Engineer: The target is an ArsC family reductase from Burkholderiales: MLTLHGIPNCDTVKKARAWLAAQAPAAGVDVLFHDFRKQGVPPELLAQAGEALGWERLINRSGTTWRRLDEAERAAVTDAASATALMQAQPSVIRRPLVRWPDGRFSVGFDAADFAARLAR

The starting binder is a nanobody: QVQLVESGGGLVQPGGSLRLSCAASGFSSGRYSIYAMGWFRQAPGQGLEAVAAINGLGDSTYYADSVKGRFTISRDNSKNTLYLQMNSLRAEDTAVYYCAAPLYTITTDSSKYSYWGQGTLVTVSS

Here is the predicted structure of the unmutated complex.
């Protein structure tokens, strides 16, 4: 079971979902999509992904949502707890897609060569 | 500019109830929810005590041992409002109650709170 988390109208999420729709069946991997806006941001997901990748890697600091925060709000994101609070309140700040692979490992973003390697494991 | 304004204080008999409200203004749209919120109190001649706190989503709370089971903190993010329901009030609950906000996470450390209300007096007396 592979769970891809994101926002459905994001270009990178669309590309990842299309790629997985074409490639995952041959690998025998079922793909579930988790829509952050409709289904929310589970705190256990963020805890697990943050432990695996570091909470810093979960936040998209180059996106509009991050840049629209004021400076004090950005500066106060200093640990897993503050990052989780921001990501739950503002899901569009999360780097997308956030993927939980069948082996329980995590990735952020889409790269076809990386995804192919992960599916082969 | 952010303002927090408490209301709902007053005189109540022991065993009675009060509901405090805190209206938050000056947050840009959607920003109230990134803040945790707390209630502090200060009795005459005493230091500031953390009473209760709640995270931005409203799904995690803290209560001081002295109020646990009697007080309930809640928030309504659509109205930018924080509440404290105080039941089974006792004389030792007499204090000025302050609404306050830290960024992101619950804490009992008052130095972490960036915004403070002016306070509302609760008097529990026969």
């Amino acid at each position: 079971m592979l769970t891809l988390h994101g926002i459905p109208n994001c270009d990178t999420v669309k590309k990842a979902r299309a790629w997985l729709a074409a490639q995952a069946p041959a690998a025998g991997v079922d793909v579930l999509f988790h829509d952050f806006r409709k289904q929310g941001v589970p705190p256990e997901l963020l805890a697990q992904a943050g432990e695996a990748l570091g909470w810093e890697r979960l936040i998209n600091r180059s996106g509009t949502t991050w840049r629209r925060l004021d400076e004090a709000e950005r500066a106060a994101v200093t640990d897993a707890a503050s990052a989780t609070a921001l990501m739950q309140a503002q899901p569009s700040v999360i780097r997308r897609p956030l993927v939980r692979w069948p082996d329980g490992r995590f990735s952020v973003g889409f790269d076809a060569a990386d995804f192919a390697a992960r599916l082969a494991r | 500019q952010v303002q927090l304004v408490e209301s709902g204080g007053g005189l109540v008999q022991p065993g009675g109830s009060l509901r405090l409200s805190c209206a938050a203004s000056g947050f840009s749209s959607g920003r109230y929810s990134i803040y945790a919120m707390g209630w502090f109190r200060q009795a005459p001649g005493q230091g500031l005590e953390a009473v209760a706190a709640i995270n931005g989503l409203g799904d995690s709370t803290y209560y001081a041992d002295s109020v646990k089971g009697r007080f309930t903190i809640s928030r309504d993010n659509s109205k930018n409002t924080l509440y404290l329901q105080m039941n089974s009030l006792r004389a030792e609950d007499t204090a000025v109650y302050y609404c306050a906000a830290p960024l992101y996470t619950i804490t009992t450390d008052s130095s972490k709170y960036s915004y403070w209300g002016q306070g509302t007096l609760v008097t529990v007396s026969s």

Where does it sit?

Analyst: Every structure and outcome here comes from computation, not measurement. Numbering runs sequentially along each chain, without an antibody scheme. The site is a mostly helical stretch of the target from Arg68 to Gln90.

In the binder's CDR1 loop, Arg31 forms a salt bridge with target Glu73, Ile34 lies against that glutamate, and Tyr35 hydrogen-bonds to it. Leu57 in CDR2 meets target Gln88. In CDR3, Leu103, Tyr104 and Thr105 cover a largely nonpolar patch beside Glu73.

Engineer: Is I34A with T105Y a favourable change to the binder?

Analyst: No, it is predicted to be unfavourable. Ile34 rests against target Glu73 and Ala89, and Thr105 against Ala81, whereas the variant has no reliable placement. Alanine may leave a gap, or tyrosine may crowd its neighbours. The starting design remains the incumbent, our best so far.

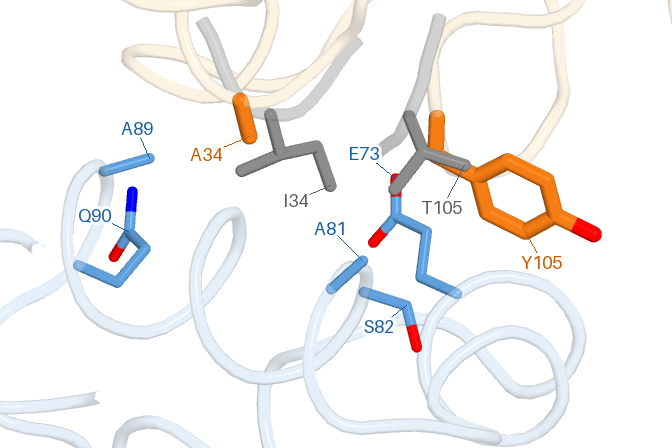
I34A and T105Y overlaid on the earlier pose near target Glu73, Ala81 and Ala89, with old side chains gray, new ones orange and target residues blue. Only one of the repeated predictions is pictured each time, with dashes for its possible hydrogen bonds; a bond that most other predictions lack is treated as absent in the text.

Engineer: Sort I34Q with T105M: stronger binder, weaker binder, or no change.

Analyst: Weaker binder, as modelled, with no trustworthy pose. Glutamine puts a polar group where isoleucine meets target Ala89, and methionine lengthens the side chain facing Ala81. Either could be responsible.

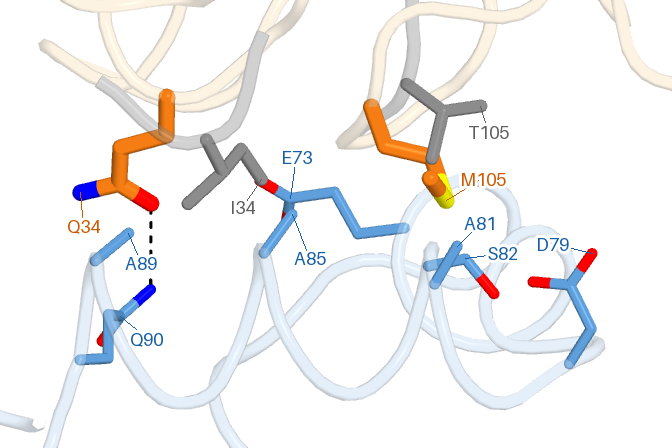
I34Q and T105M near target Glu73, Ala81 and Ala89.

Engineer: By your best estimate, does R31F with S33W strengthen, weaken or preserve binding?

Analyst: Weakens, by this prediction. Besides its salt bridge, Arg31 touches target Leu69 and hydrogen-bonds to the Arg68 backbone. Phenylalanine can make neither polar interaction, and tryptophan adds bulk where CDR1's Ser33 only grazes target Ala89. How the variant sits is uncertain.

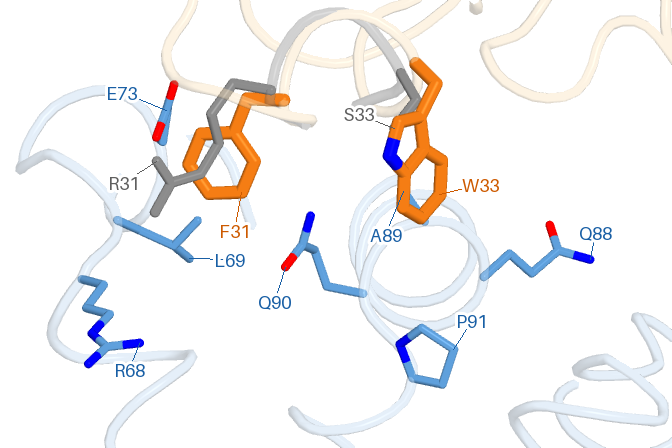
R31F and S33W overlaid on the earlier pose near target Arg68, Glu73 and Ala89.

Engineer: Does L57T weaken binding?

Analyst: Yes, it is predicted to. Leu57 leans on target Gln88, and the shorter, more polar threonine may cover it less well, though no dependable pose shows this.

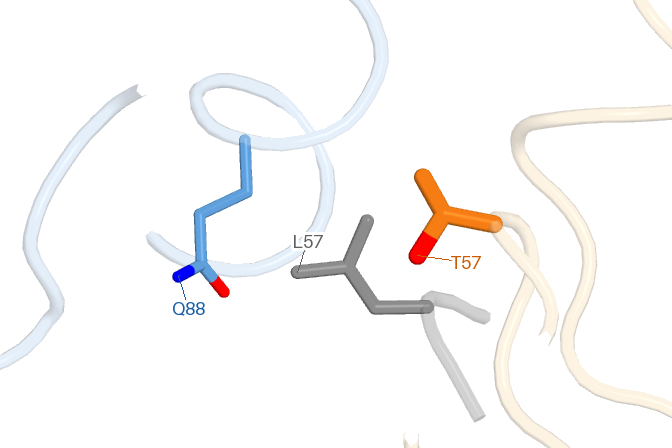
L57T beside target Gln88.

Engineer: Should the Y35F variant bind worse than the incumbent?

Analyst: Yes, it is expected to bind worse. The mutation removes only the hydroxyl that hydrogen-bonds to target Glu73. That suggests the bond matters in this design, although the variant's own contacts are unresolved.

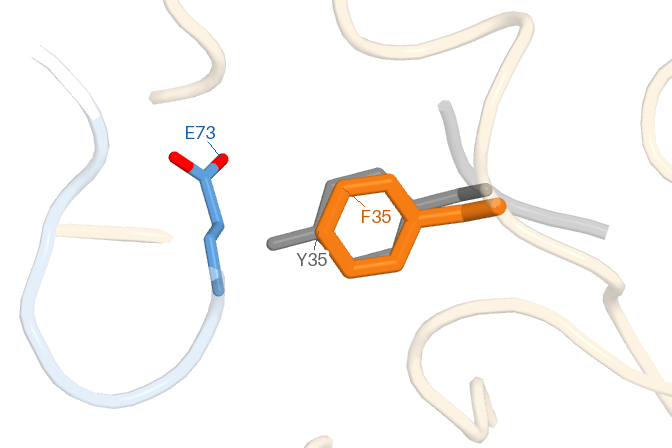
Y35F beside target Glu73.

Engineer: Is G30M with R31E favourable?

Analyst: No, the prediction is unfavourable, without a settled pose. Gly30 in CDR1 hydrogen-bonds through its backbone to target Gln90, and methionine may restrict that backbone. Glutamate at binder position 31 could also repel target Glu73. The effects can't be separated.

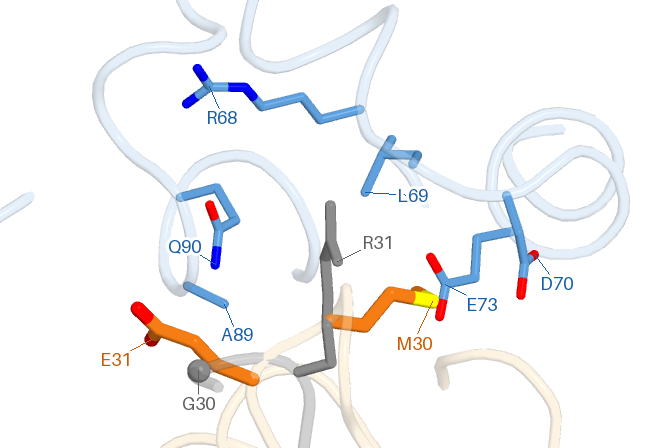
G30M and R31E overlaid on the earlier pose near target Asp70, Glu73 and Gln90.

Engineer: Which bin takes S33V with T105S: stronger, weaker or unchanged?

Analyst: Weaker, as computed. Valine adds a branch where Ser33 skims target Ala89, and serine removes a methyl group from the residue against target Ala81. With the variant's placement unclear, these modest contacts don't explain the result.

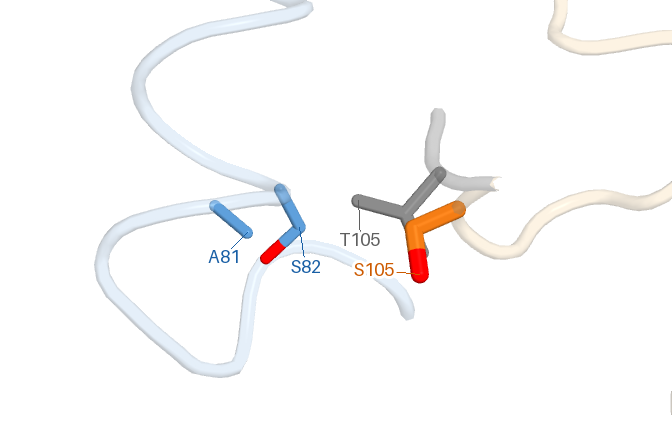
T105S overlaid on the earlier pose near target Ala81 and Ser82.

Engineer: Would you estimate that I34Y strengthens, weakens or preserves binding?

Analyst: Weakens, by the computed estimate, and no convincing pose emerges. The space Ile34 fills between target Glu73 and Ala89 may suit a compact aliphatic side chain better than a long aromatic one.

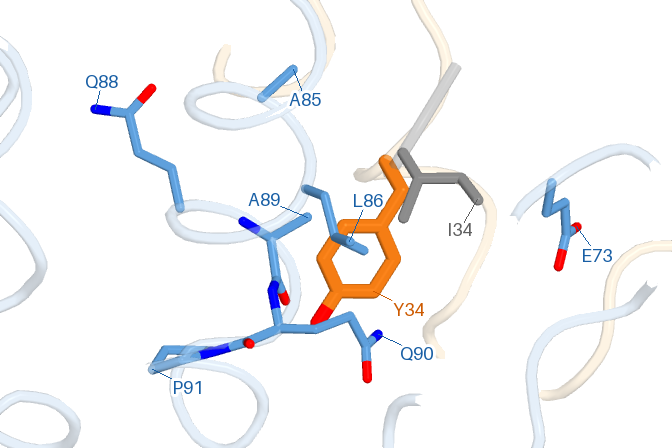
I34Y overlaid on the earlier pose near target Glu73, Leu86 and Ala89.

Engineer: Does Y104R weaken binding?

Analyst: Yes, in the prediction. Tyr104 hydrogen-bonds to the backbone of target Glu73 and nestles among Glu73, Ala76, Val77, Ser82, Ala85 and Leu86. The variant can't be placed with confidence, but a flexible, charged arginine probably suits that largely nonpolar hollow poorly.

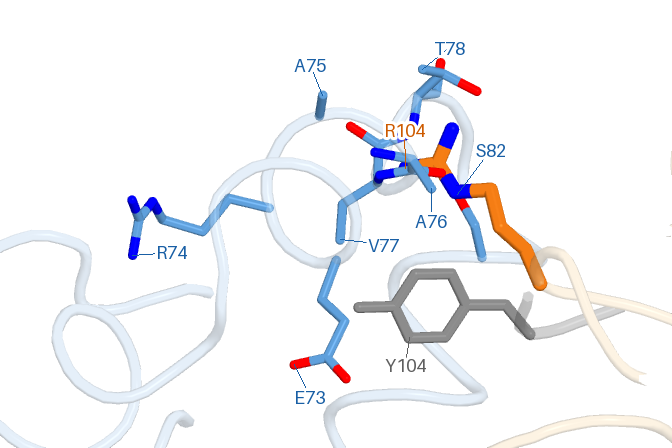
Y104R overlaid on the earlier pose near target Glu73, Ala76 and Val77.

Engineer: Should the P102V variant bind worse than the incumbent?

Analyst: No, it is predicted to bind far better, and it becomes the incumbent. Neither proline nor valine at this CDR3 position keeps a steady contact with the target, so contacts don't explain the gain. Proline constrains the backbone, and replacing it may let the binder's Leu103 and Tyr104 settle better.

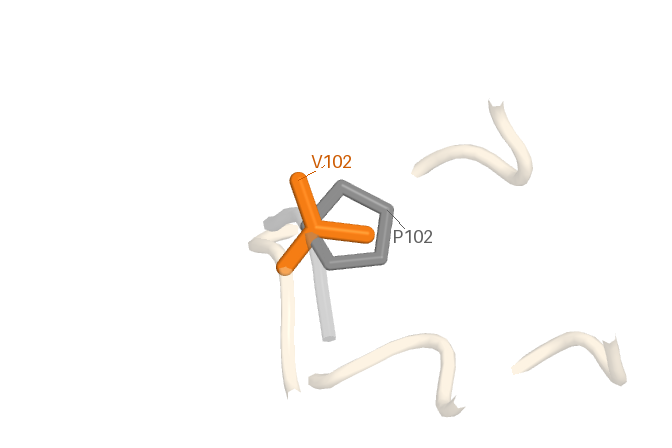
P102V, with no target residue near enough to be drawn.

Engineer: With Val102 carried forward, is I34A with L103A favourable?

Analyst: No, it is predicted to be strongly unfavourable. Ile34 touches target Glu73 and Ala89, while Leu103 touches Glu73 and Ala76. Trimming both probably strips packing from around the glutamate, and the variant finds no reliable pose.

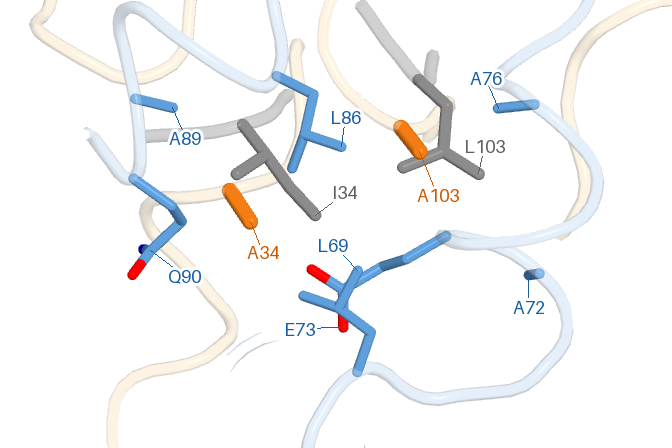
I34A and L103A near target Glu73, Ala76 and Ala89.

Engineer: Sort L103Y: stronger, weaker or no change.

Analyst: Much weaker, as modelled. Leucine's fit against target Glu73 and Ala76 may be hard to reproduce with a larger, flat ring. Where the tyrosine would lie is uncertain.

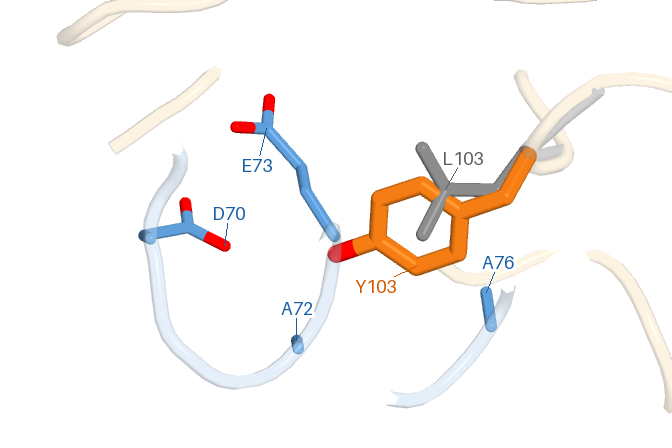
L103Y near target Ala72, Glu73 and Ala76.

Engineer: What is your estimate for R31H with I34L: strengthens, weakens or preserves?

Analyst: Strengthens, by this prediction, so both mutations join Val102 in the incumbent. Beforehand, Arg31 forms salt bridges with target Asp70 and Glu73 and hydrogen-bonds to the Arg68 backbone. His31 gives those up, keeps the contact with target Leu69, and both rests against Glu73 and hydrogen-bonds to it. Leu34 keeps target Glu73 but loses Ala89. A close fit around the glutamate may matter more than charge pairing, though neither mutation can take the credit alone.

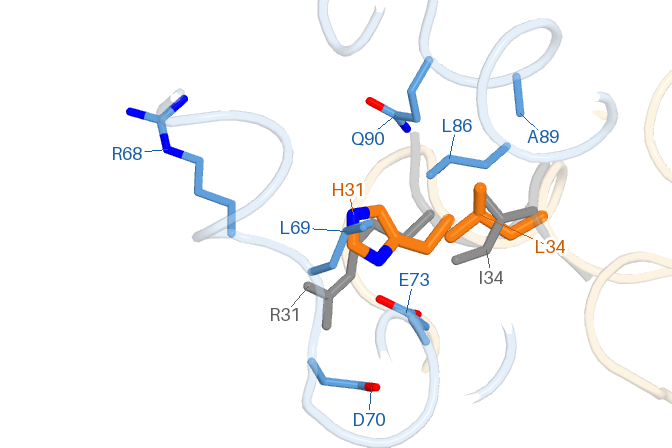
R31H and I34L near target Leu69, Asp70, Glu73 and Ala89.

Engineer: Does L34A with Y104F weaken binding?

Analyst: Yes, greatly, in the prediction. Phenylalanine keeps the ring but lacks the hydroxyl for bonding to the target's Glu73 backbone, and alanine shortens the side chain lying against that same residue. Either loss could matter, and the new contacts are unresolved.

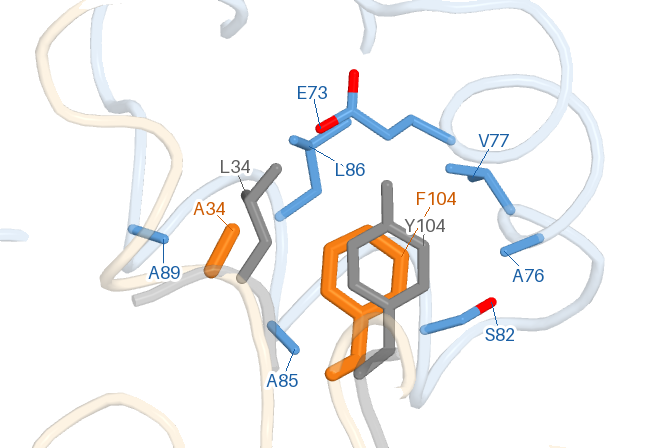
L34A and Y104F near target Glu73, Val77 and Leu86.

Engineer: Should Y35F with Y104N bind worse than the incumbent?

Analyst: Yes, it is expected to bind far worse, with no dependable pose. Tyr35 only brushes target Glu73 in this incumbent, while Tyr104 still fills its hollow. The small, polar asparagine is therefore the likelier cause, but this variant doesn't isolate it.

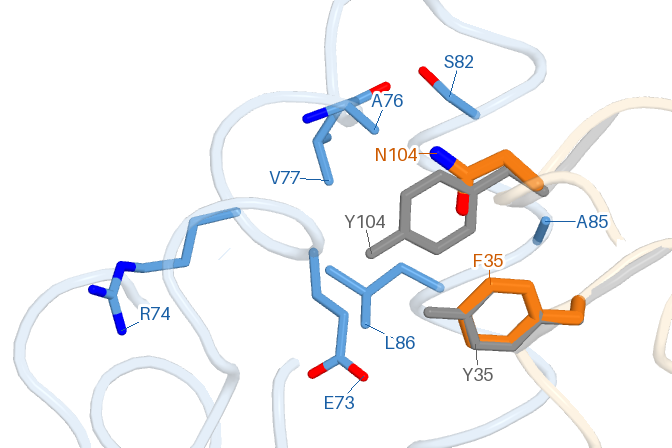
Y35F and Y104N overlaid on the earlier pose near target Glu73, Val77 and Leu86.

Engineer: Is L103N a favourable change?

Analyst: No, it is computed to be very unfavourable, and its placement is unclear. Asparagine is close to leucine in size but polar, which suggests the contact with target Glu73 and Ala76 depends on a nonpolar surface. Taken with L103Y, both shape and chemistry seem to count.

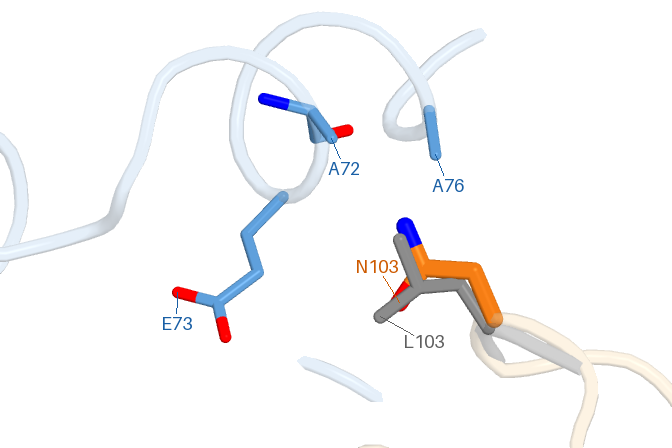
L103N overlaid on the earlier pose near target Ala72, Glu73 and Ala76.

Engineer: Which bin for H31G with L34K: stronger, weaker or unchanged?

Analyst: Far weaker, as predicted. Lys34 gains a salt bridge to target Glu73, a hydrogen bond to Gln90, and packing against Leu86 and Ala89. Gly31, however, loses histidine's hold on target Leu69 and Glu73. That loss, a looser loop, or the cost of partly burying lysine's charge may outweigh the new contacts.

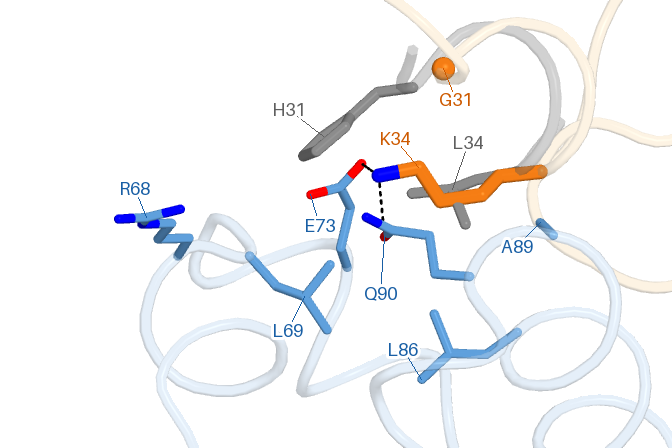
H31G and L34K near target Leu69, Glu73 and Gln90.

Engineer: Do you estimate that S33D with Y104W strengthens, weakens or preserves binding?

Analyst: Weakens it sharply, by this prediction, leaving no credible pose. Aspartate introduces a charge where Ser33 just reaches target Ala89. Tryptophan may be too broad for the space Tyr104 occupies, and it lacks the hydroxyl for the target's Glu73 backbone.

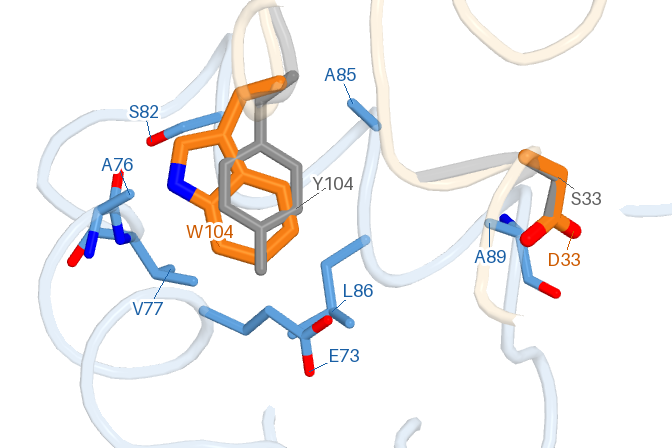
S33D and Y104W overlaid on the earlier pose near target Glu73, Val77 and Ala89.

Engineer: Which design is best overall?

Analyst: The incumbent carrying R31H, I34L and P102V: QVQLVESGGGLVQPGGSLRLSCAASGFSSGHYSLYAMGWFRQAPGQGLEAVAAINGLGDSTYYADSVKGRFTISRDNSKNTLYLQMNSLRAEDTAVYYCAAVLYTITTDSSKYSYWGQGTLVTVSS

It is predicted to bind far better than the start, with moderate confidence in the modelled interface.

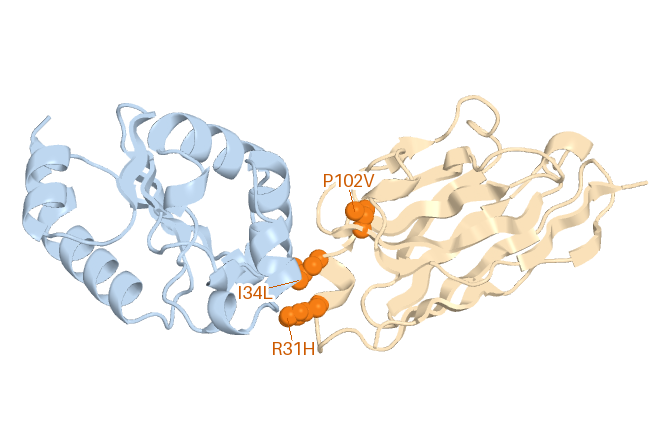
The final complex, with the target pale blue, the binder pale orange, and the R31H, I34L and P102V side chains as orange spheres.

Engineer: What does this target want from a binder?

Analyst: The predictions favour surrounding target Glu73 and covering the nonpolar patch beside it. Binder Tyr104 does both, with a ring for packing and a hydroxyl for the target backbone. Aliphatic side chains suit the other packing positions: Leu103 against target Glu73 and Ala76, Leu34 against Glu73, and Leu57 against Gln88. Alongside Leu34, they favour a histidine at binder position 31 that both packs and hydrogen-bonds. They also favour keeping Tyr35, and strongly prefer valine to proline at position 102, despite its lack of steady contact.

They argue against arginine at binder position 104, aromatic bulk at 34 or 103, and small polar replacements at 57 or 103. Alanine at 34 and the other replacements of Tyr104 also fare poorly, though only paired mutations support that. An added salt bridge is no assurance of better predicted binding.